Minibinder design against a viral late gene transcription factor 3 zinc ribbon domain

An aspartate on a short strand, with other acidic residues and tyrosines around it, marked the site on the target, a viral late gene transcription factor 3 zinc ribbon domain-containing protein from Bacillales. Every structure and binding effect described here was computed, not measured.

Target sequence: MKITEGYGKVMIDDFEFYGEMKQDKCSKCKCNLLYYDDFDAYFCPKCNSWTESTCSDPTCKYCSSRPETPLTRI

Starting 80-residue minibinder: NPPPDEFIAYVIRMIRRLRRRLASSHRPEDRMPAYRATMQRLLDRLIELLRQLRANRNNPVVFRRIMDQALAAIAEVRAL

A model of the two together, with the target as the first chain:
């Protein structure tokens, strides 16, 4: 798994999204967390899991469109 | 250095991020007045820098100077 960032875009192998790498680490695998701009949420690319729950607002555009796992094709 | 249009797009995306966070504060910290004031200050700063980047697209020396200022502001956005 190769992760690169350039001017607001992140590439994980062939998966591309707008976001950025963070200094914070996944509590399980110690991988750097990534910020996914479209969903305003952090995730671990190794675990393929969000590190924060959806908010309680059923009309939240970030949370209502957020997929169960951040990387949908790995 | 990125092409000027690529960097301008990056600045626009940061502006969009700040507008979204100010408009739809699903994070508890985004509702705090001090956080909102910081986001609004950075938003205003980036809008002005965007204007300057566009006006100086064909002046590499000036564009680079404005780009460095924008990168400093973006670092603050990323730290939020």
């Amino acid at each position: 798994m190769k992760i690169t960032e350039g001017y607001g875009k992140v590439m994980i192998d062939d998966f591309e999204f707008y976001g950025e790498m963070k200094q914070d680490k996944c509590s399980k695998c110690k991988c750097n967390l990534l910020y996914y701009d479209d969903f305003d949420a952090y995730f671990c690319p190794k675990c393929n899991s969000w590190t924060e729950s959806t908010c309680s607002d059923p009309t939240c555009k970030y949370c209502s469109s957020r997929p169960e796992t951040p990387l949908t094709r790995i | 250095n990125p092409p000027p249009d690529e960097f301008i797009a990056y600045v626009i995306r940061m502006i969009r991020r700040l507008r979204r966070r100010l408009a739809s504060s699903h994070r508890p910290e985004d509702r705090m007045p001090a956080y909102r004031a910081t986001m609004q200050r950075l938003l205003d700063r980036l809008i002005e820098l965007l204007r300057q980047l566009r006006a100086n697209r064909n002046n590499p020396v000036v564009f680079r100077r404005i780009m460095d200022q924008a990168l400093a502001a973006i670092a603050e956005v990323r730290a939020l």

That aspartate, target D40, met binder H26 and R27 in the loop after helix 1. The helix itself ran past target Y7, Y18, E20, Y35, D37 and Y62, while binder R78 reached target E5 from helix 3. Each mutant was made from, and compared with, the best design so far, called the template.

Mutant 1. In the R20->M/H26->I/R78->A variant, the predicted interaction with the target was greatly weakened. Binder R20 had rested on target Y62, H26 had hydrogen-bonded to the target's D40 backbone beside C55, C60 and Y62, and R78 had formed a salt bridge with target E5. The mutant could not be placed reliably on the target. Removing polar anchors at separate spots may have been too much, but no single change could be blamed.

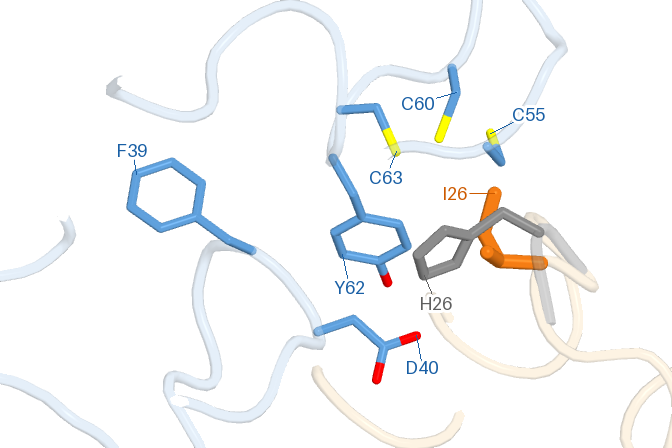
H26->I, with the mutant laid onto the template's pose, showing the old side chain in gray, the new one in orange and target residues including D40, C55, C60 and Y62 in blue. Each close-up shows one of several predicted models, with close polar atoms joined by dashes; a bond that most other predictions lack is treated as absent in the text.

Mutant 2. S25->N/Q52->R seemed to help predicted binding. In the binder's loop, N25 grazed target D57, where serine had made no lasting contact. Position 52, in helix 2, had no steady partner before or after. These contacts hardly explained the gain. Both changes were carried into the new template.

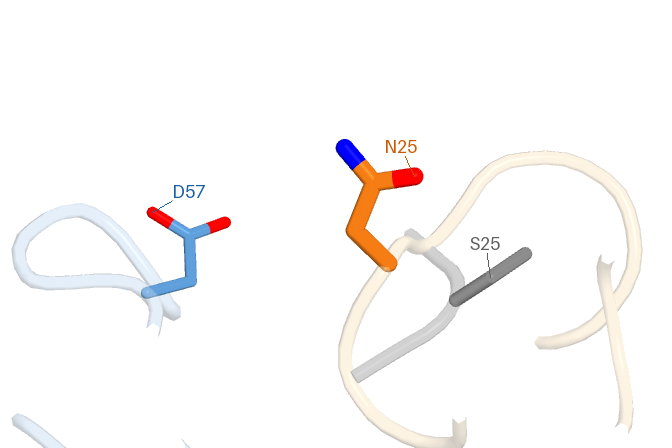
S25->N beside target D57.

Mutant 3. What R13->G/M14->G/R17->K produced was much weaker predicted binding. In helix 1, the glycines removed binder R13's packing against target Y18 and M14's faint touch on target E20. K17 still reached target E20 and Y35 but lost arginine's salt bridge to D37. Glycine also tends to destabilize helices, which may have added to the cost.

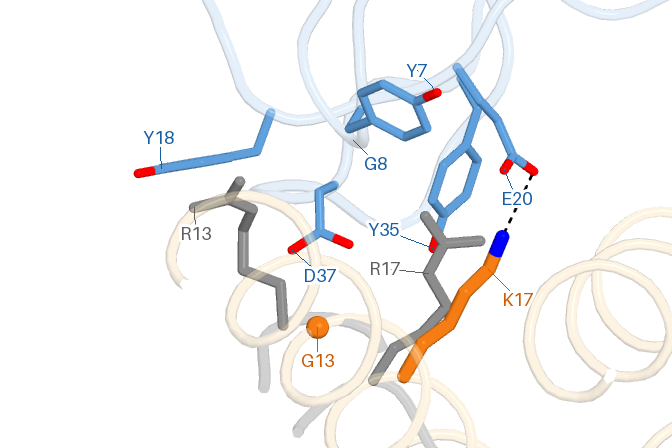
R17->K and R13->G near target Y18, E20, Y35 and D37.

Mutant 4. For F7->M/I12->E/D30->Y, the computed verdict was a large gain. Binder D30 had no steady contact in the template, whereas Y30 lay against target D40 and hydrogen-bonded to it. In helix 1, M7 touched target Y7 less than phenylalanine had, and position 12 remained without a partner. Binder E6 also gained contact with target Y7, and R20 and R21 gained hydrogen bonds to the target's D38 backbone and Y35, respectively. Replacing a negative charge near an aspartate with a hydrogen-bond donor was a plausible cause, though not isolated. All three changes joined the template.

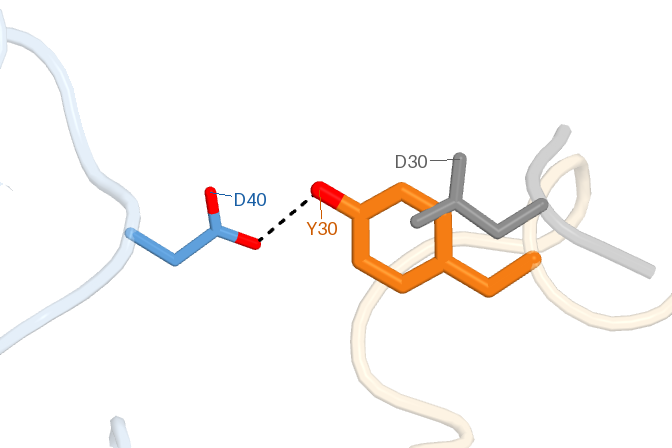
D30->Y beside target D40.

Mutant 5. In the presence of S24->E/Q69->E, modelled binding appeared diminished. Binder loop residue S24 had only brushed target Y62, while E24 lay against target K61 and Y62. Position 69, in helix 3, made no steady contact either way. The extra packing did not explain the loss, but added negative charge may have suited this acidic site poorly.

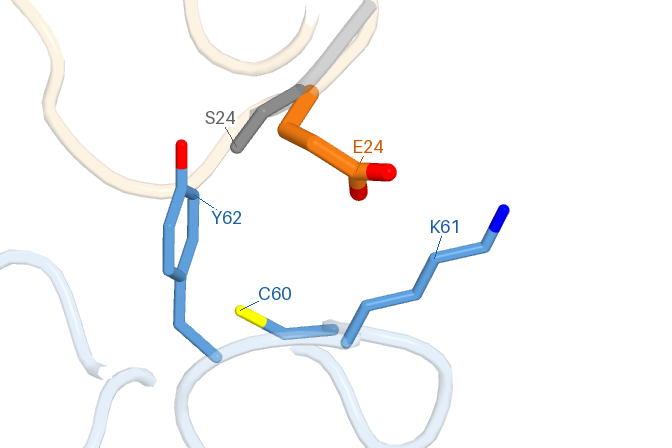
S24->E near target C60, K61 and Y62.

Mutant 6. Introducing N25->G/Q40->E/V61->R gave a decline in predicted binding. G25 lost the light touch on target D57, and binder positions 40 and 61, in helices 2 and 3, had no steady partners before or after. Binder H26's hydrogen bond moved from the backbone of target D40 to its side chain, and R20 lost its bond to the target's D38 backbone. A more flexible loop was one possible reason.

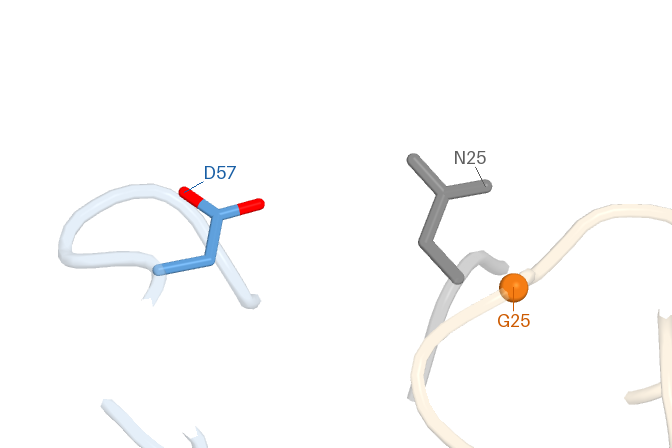
N25->G beside target D57.

Mutant 7. In the Y10->N/R27->Y variant, the computed interaction was greatly weakened. Binder Y27 kept the hydrogen bond to the target's D40 backbone but, being uncharged, lost arginine's salt bridges to D40 and E52. In helix 1, the smaller N10 still met target Y7 but no longer G8. Both the missing charge and the reduced packing could have contributed.

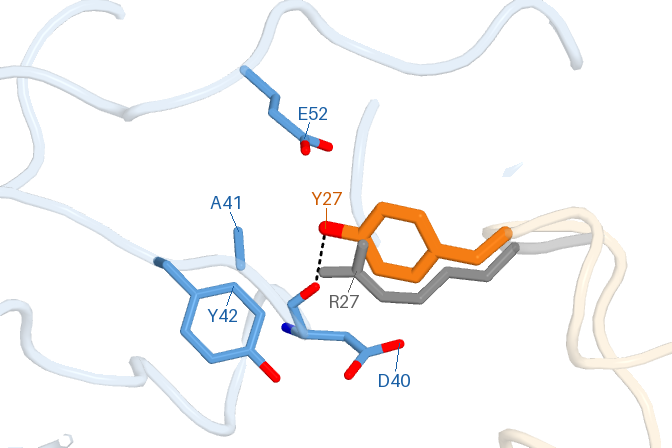
R27->Y near target D40, A41, Y42 and E52.

Mutant 8. E6->I/Y10->W/R20->V seemed about neutral for predicted binding, and the template stayed. Along helix 1, I6 lay against target Y7 as glutamate had, and W10 covered target Y7 and G8 as tyrosine had. V20 kept contact with target Y62 while giving up the hydrogen bond to the D38 backbone. Preserved packing was apparently enough here.

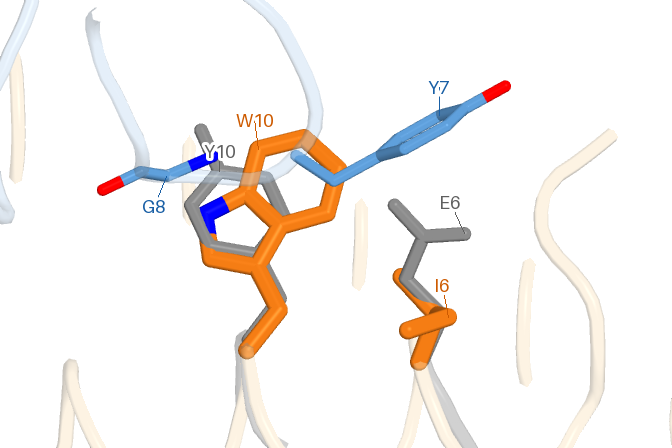
Y10->W and E6->I near target Y7 and G8.

Mutant 9. What S24->H/R27->H/Y30->H produced was far weaker modelled binding. In the binder's loop, H24 gained packing against target C60 and Y62. H27 hydrogen-bonded to target E52 and the D40 backbone but lacked arginine's salt bridges, and H30 scarcely reached target D40, to which tyrosine had bonded. Histidine, shorter than either and mostly uncharged, probably served this acidic patch poorly.

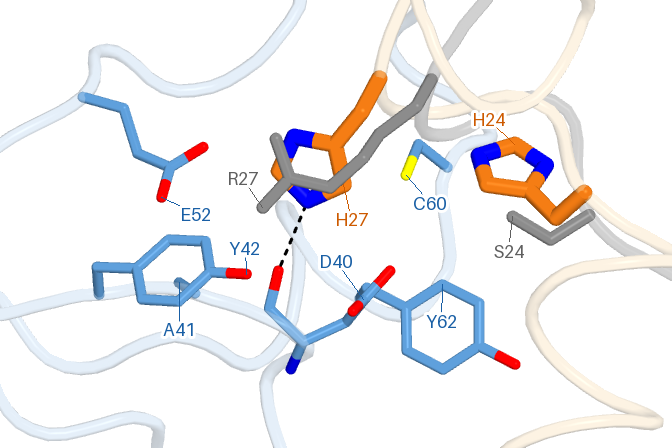
R27->H and S24->H near target D40, E52, C60 and Y62.

Mutant 10. For Y10->F/R20->K, the predicted verdict was neutral, and neither change was kept. Binder F10 covered target Y7 and G8 as before, suggesting that the tyrosine hydroxyl was dispensable. K20 still leaned on target Y62 without arginine's hydrogen bond to the D38 backbone, so that bond again looked expendable.

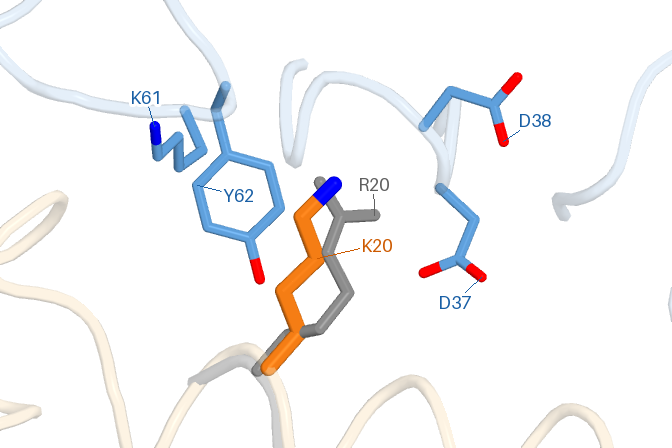
R20->K near target D37, D38, K61 and Y62.

Mutant 11. With Y10->L/R17->Y present, computed binding appeared diminished. Binder L10 touched target Y7 and Y18 instead of Y7 and G8. Y17 still lay against target Y35 and D37 but could not form arginine's salt bridges to E20 and D37. Farther off, binder R78 lost its polar links to target E5 and K22. Packing seemed a poor substitute for charge pairing, though the leucine may have shared the blame.

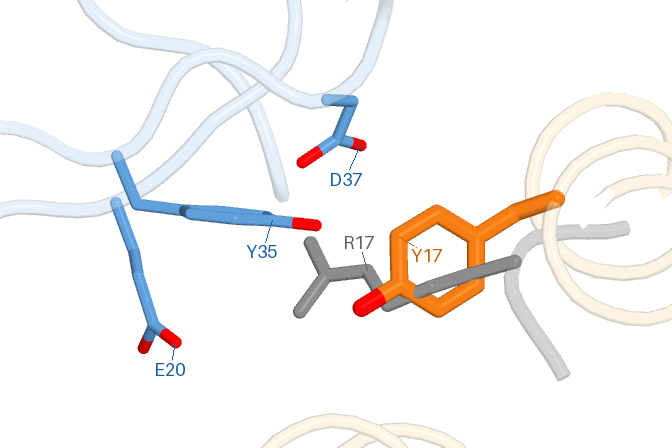
R17->Y near target E20, Y35 and D37.

Mutant 12. Introducing E6->I/R17->Y/R20->V brought a decline in modelled binding. Binder I6 and V20 stayed against target Y7 and Y62, respectively. Y17 added a hydrogen bond to target Y35, but its position's salt bridges were gone again, as were binder R78's links to target E5 and K22. Because the other two changes had been tolerated in mutant 8, R17->Y was the likeliest cause.

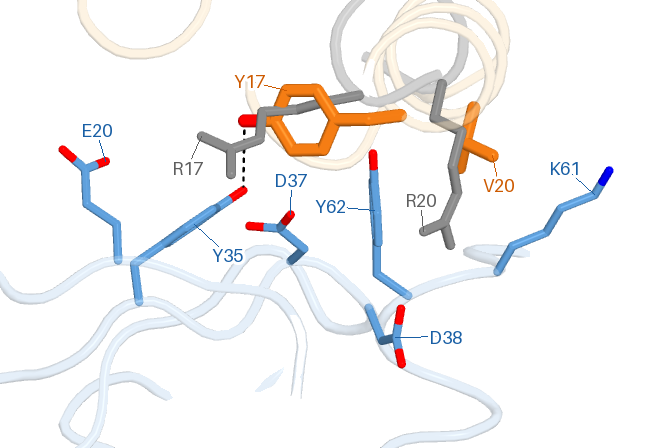
R17->Y and R20->V near target E20, Y35, D37, D38 and Y62.

Mutant 13. In the E12->I/D68->A variant, the predicted interaction was roughly preserved. Neither binder position, in helices 1 and 3, had a steady target contact before or after. Removing these negative charges brought no clear benefit, suggesting that net charge alone was a poor guide. The template was unchanged.

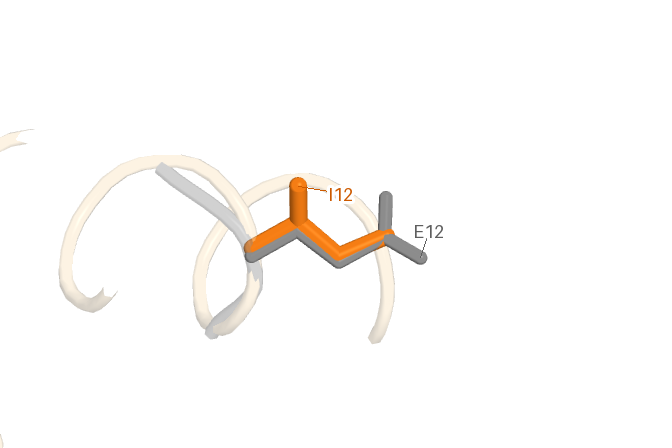
E12->I, with no target residue close enough to be drawn.

Mutant 14. R27->L/Y30->H/V61->E seemed to hurt predicted binding badly. Binder L27 lost the salt bridges to target D40 and E52 along with the backbone hydrogen bond, and H30 lost tyrosine's bond to target D40. Both merely grazed that aspartate, while position 61 remained without a partner. The loop's loosened hold was the most plausible explanation.

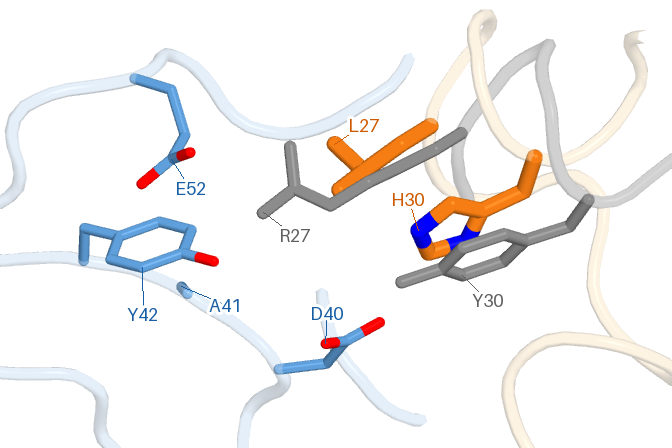
R27->L and Y30->H near target D40, A41, Y42 and E52.

Mutant 15. What R21->T/N25->K produced was weaker computed binding. In helix 1, binder R21 had formed a salt bridge with target D40, a hydrogen bond to Y35 and a backbone hydrogen bond with Y62. T21 only skimmed target Y62, and K25 lost the faint contact with target D57. Binder R17 also lost its salt bridge to target D37. A short, neutral threonine probably could not sustain this network.

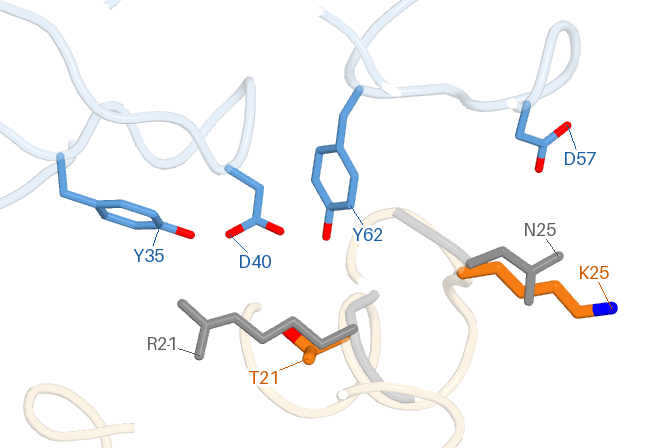
R21->T and N25->K near target Y35, D40, D57 and Y62.

Mutant 16. For E6->A/R20->L, the computed verdict was neutral, and the template stood. Binder A6 gave up the contact with target Y7, while L20 lost the bond to the target's D38 backbone and hardly touched Y62. These helix 1 contacts apparently contributed little.

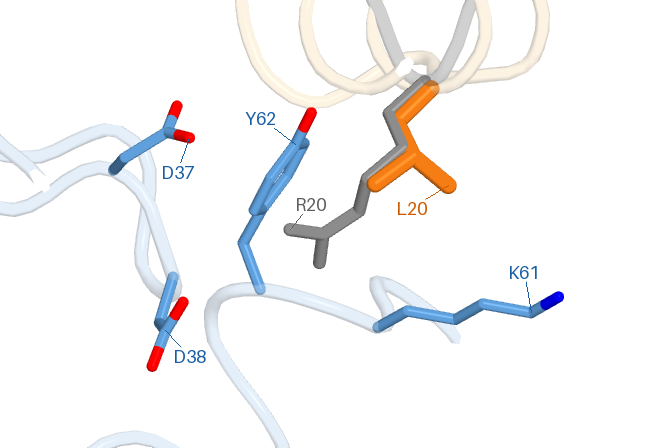
R20->L near target D37, D38, K61 and Y62.

The best design overall was mutant 4, carrying F7->M/I12->E/S25->N/D30->Y/Q52->R. It was predicted to bind far better than the start, and its interface was modelled with confidence.

Final sequence: NPPPDEMIAYVERMIRRLRRRLASNHRPEYRMPAYRATMQRLLDRLIELLRRLRANRNNPVVFRRIMDQALAAIAEVRAL

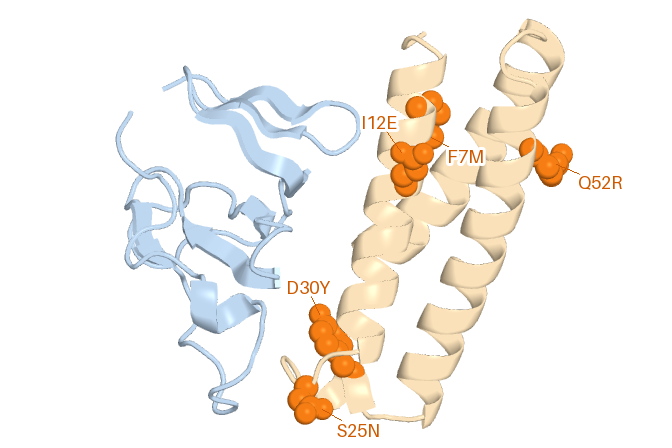
The whole final complex, with the target in pale blue, the binder in pale orange and the side chains that differ from the start as orange spheres.

The predictions favored a binder that met the target's acidic residues with long, positive side chains: R17 for target E20 and D37, R21 for D40, and R27 for D40 and E52. They also favored tyrosine at binder position 30, packed against and hydrogen-bonded to target D40. Binder R13, H26 and R78 looked worth keeping, although changes always came in groups, so each individual role remained an inference. Aromatic side chains at binder position 10 all covered target Y7 and G8, while positions 6 and 20 tolerated varied replacements. The predictions argued against shorter or uncharged substitutes for the central arginines and, less directly, against glycines in helix 1, histidine at position 30 and acidic residues at loop positions 24 and 30.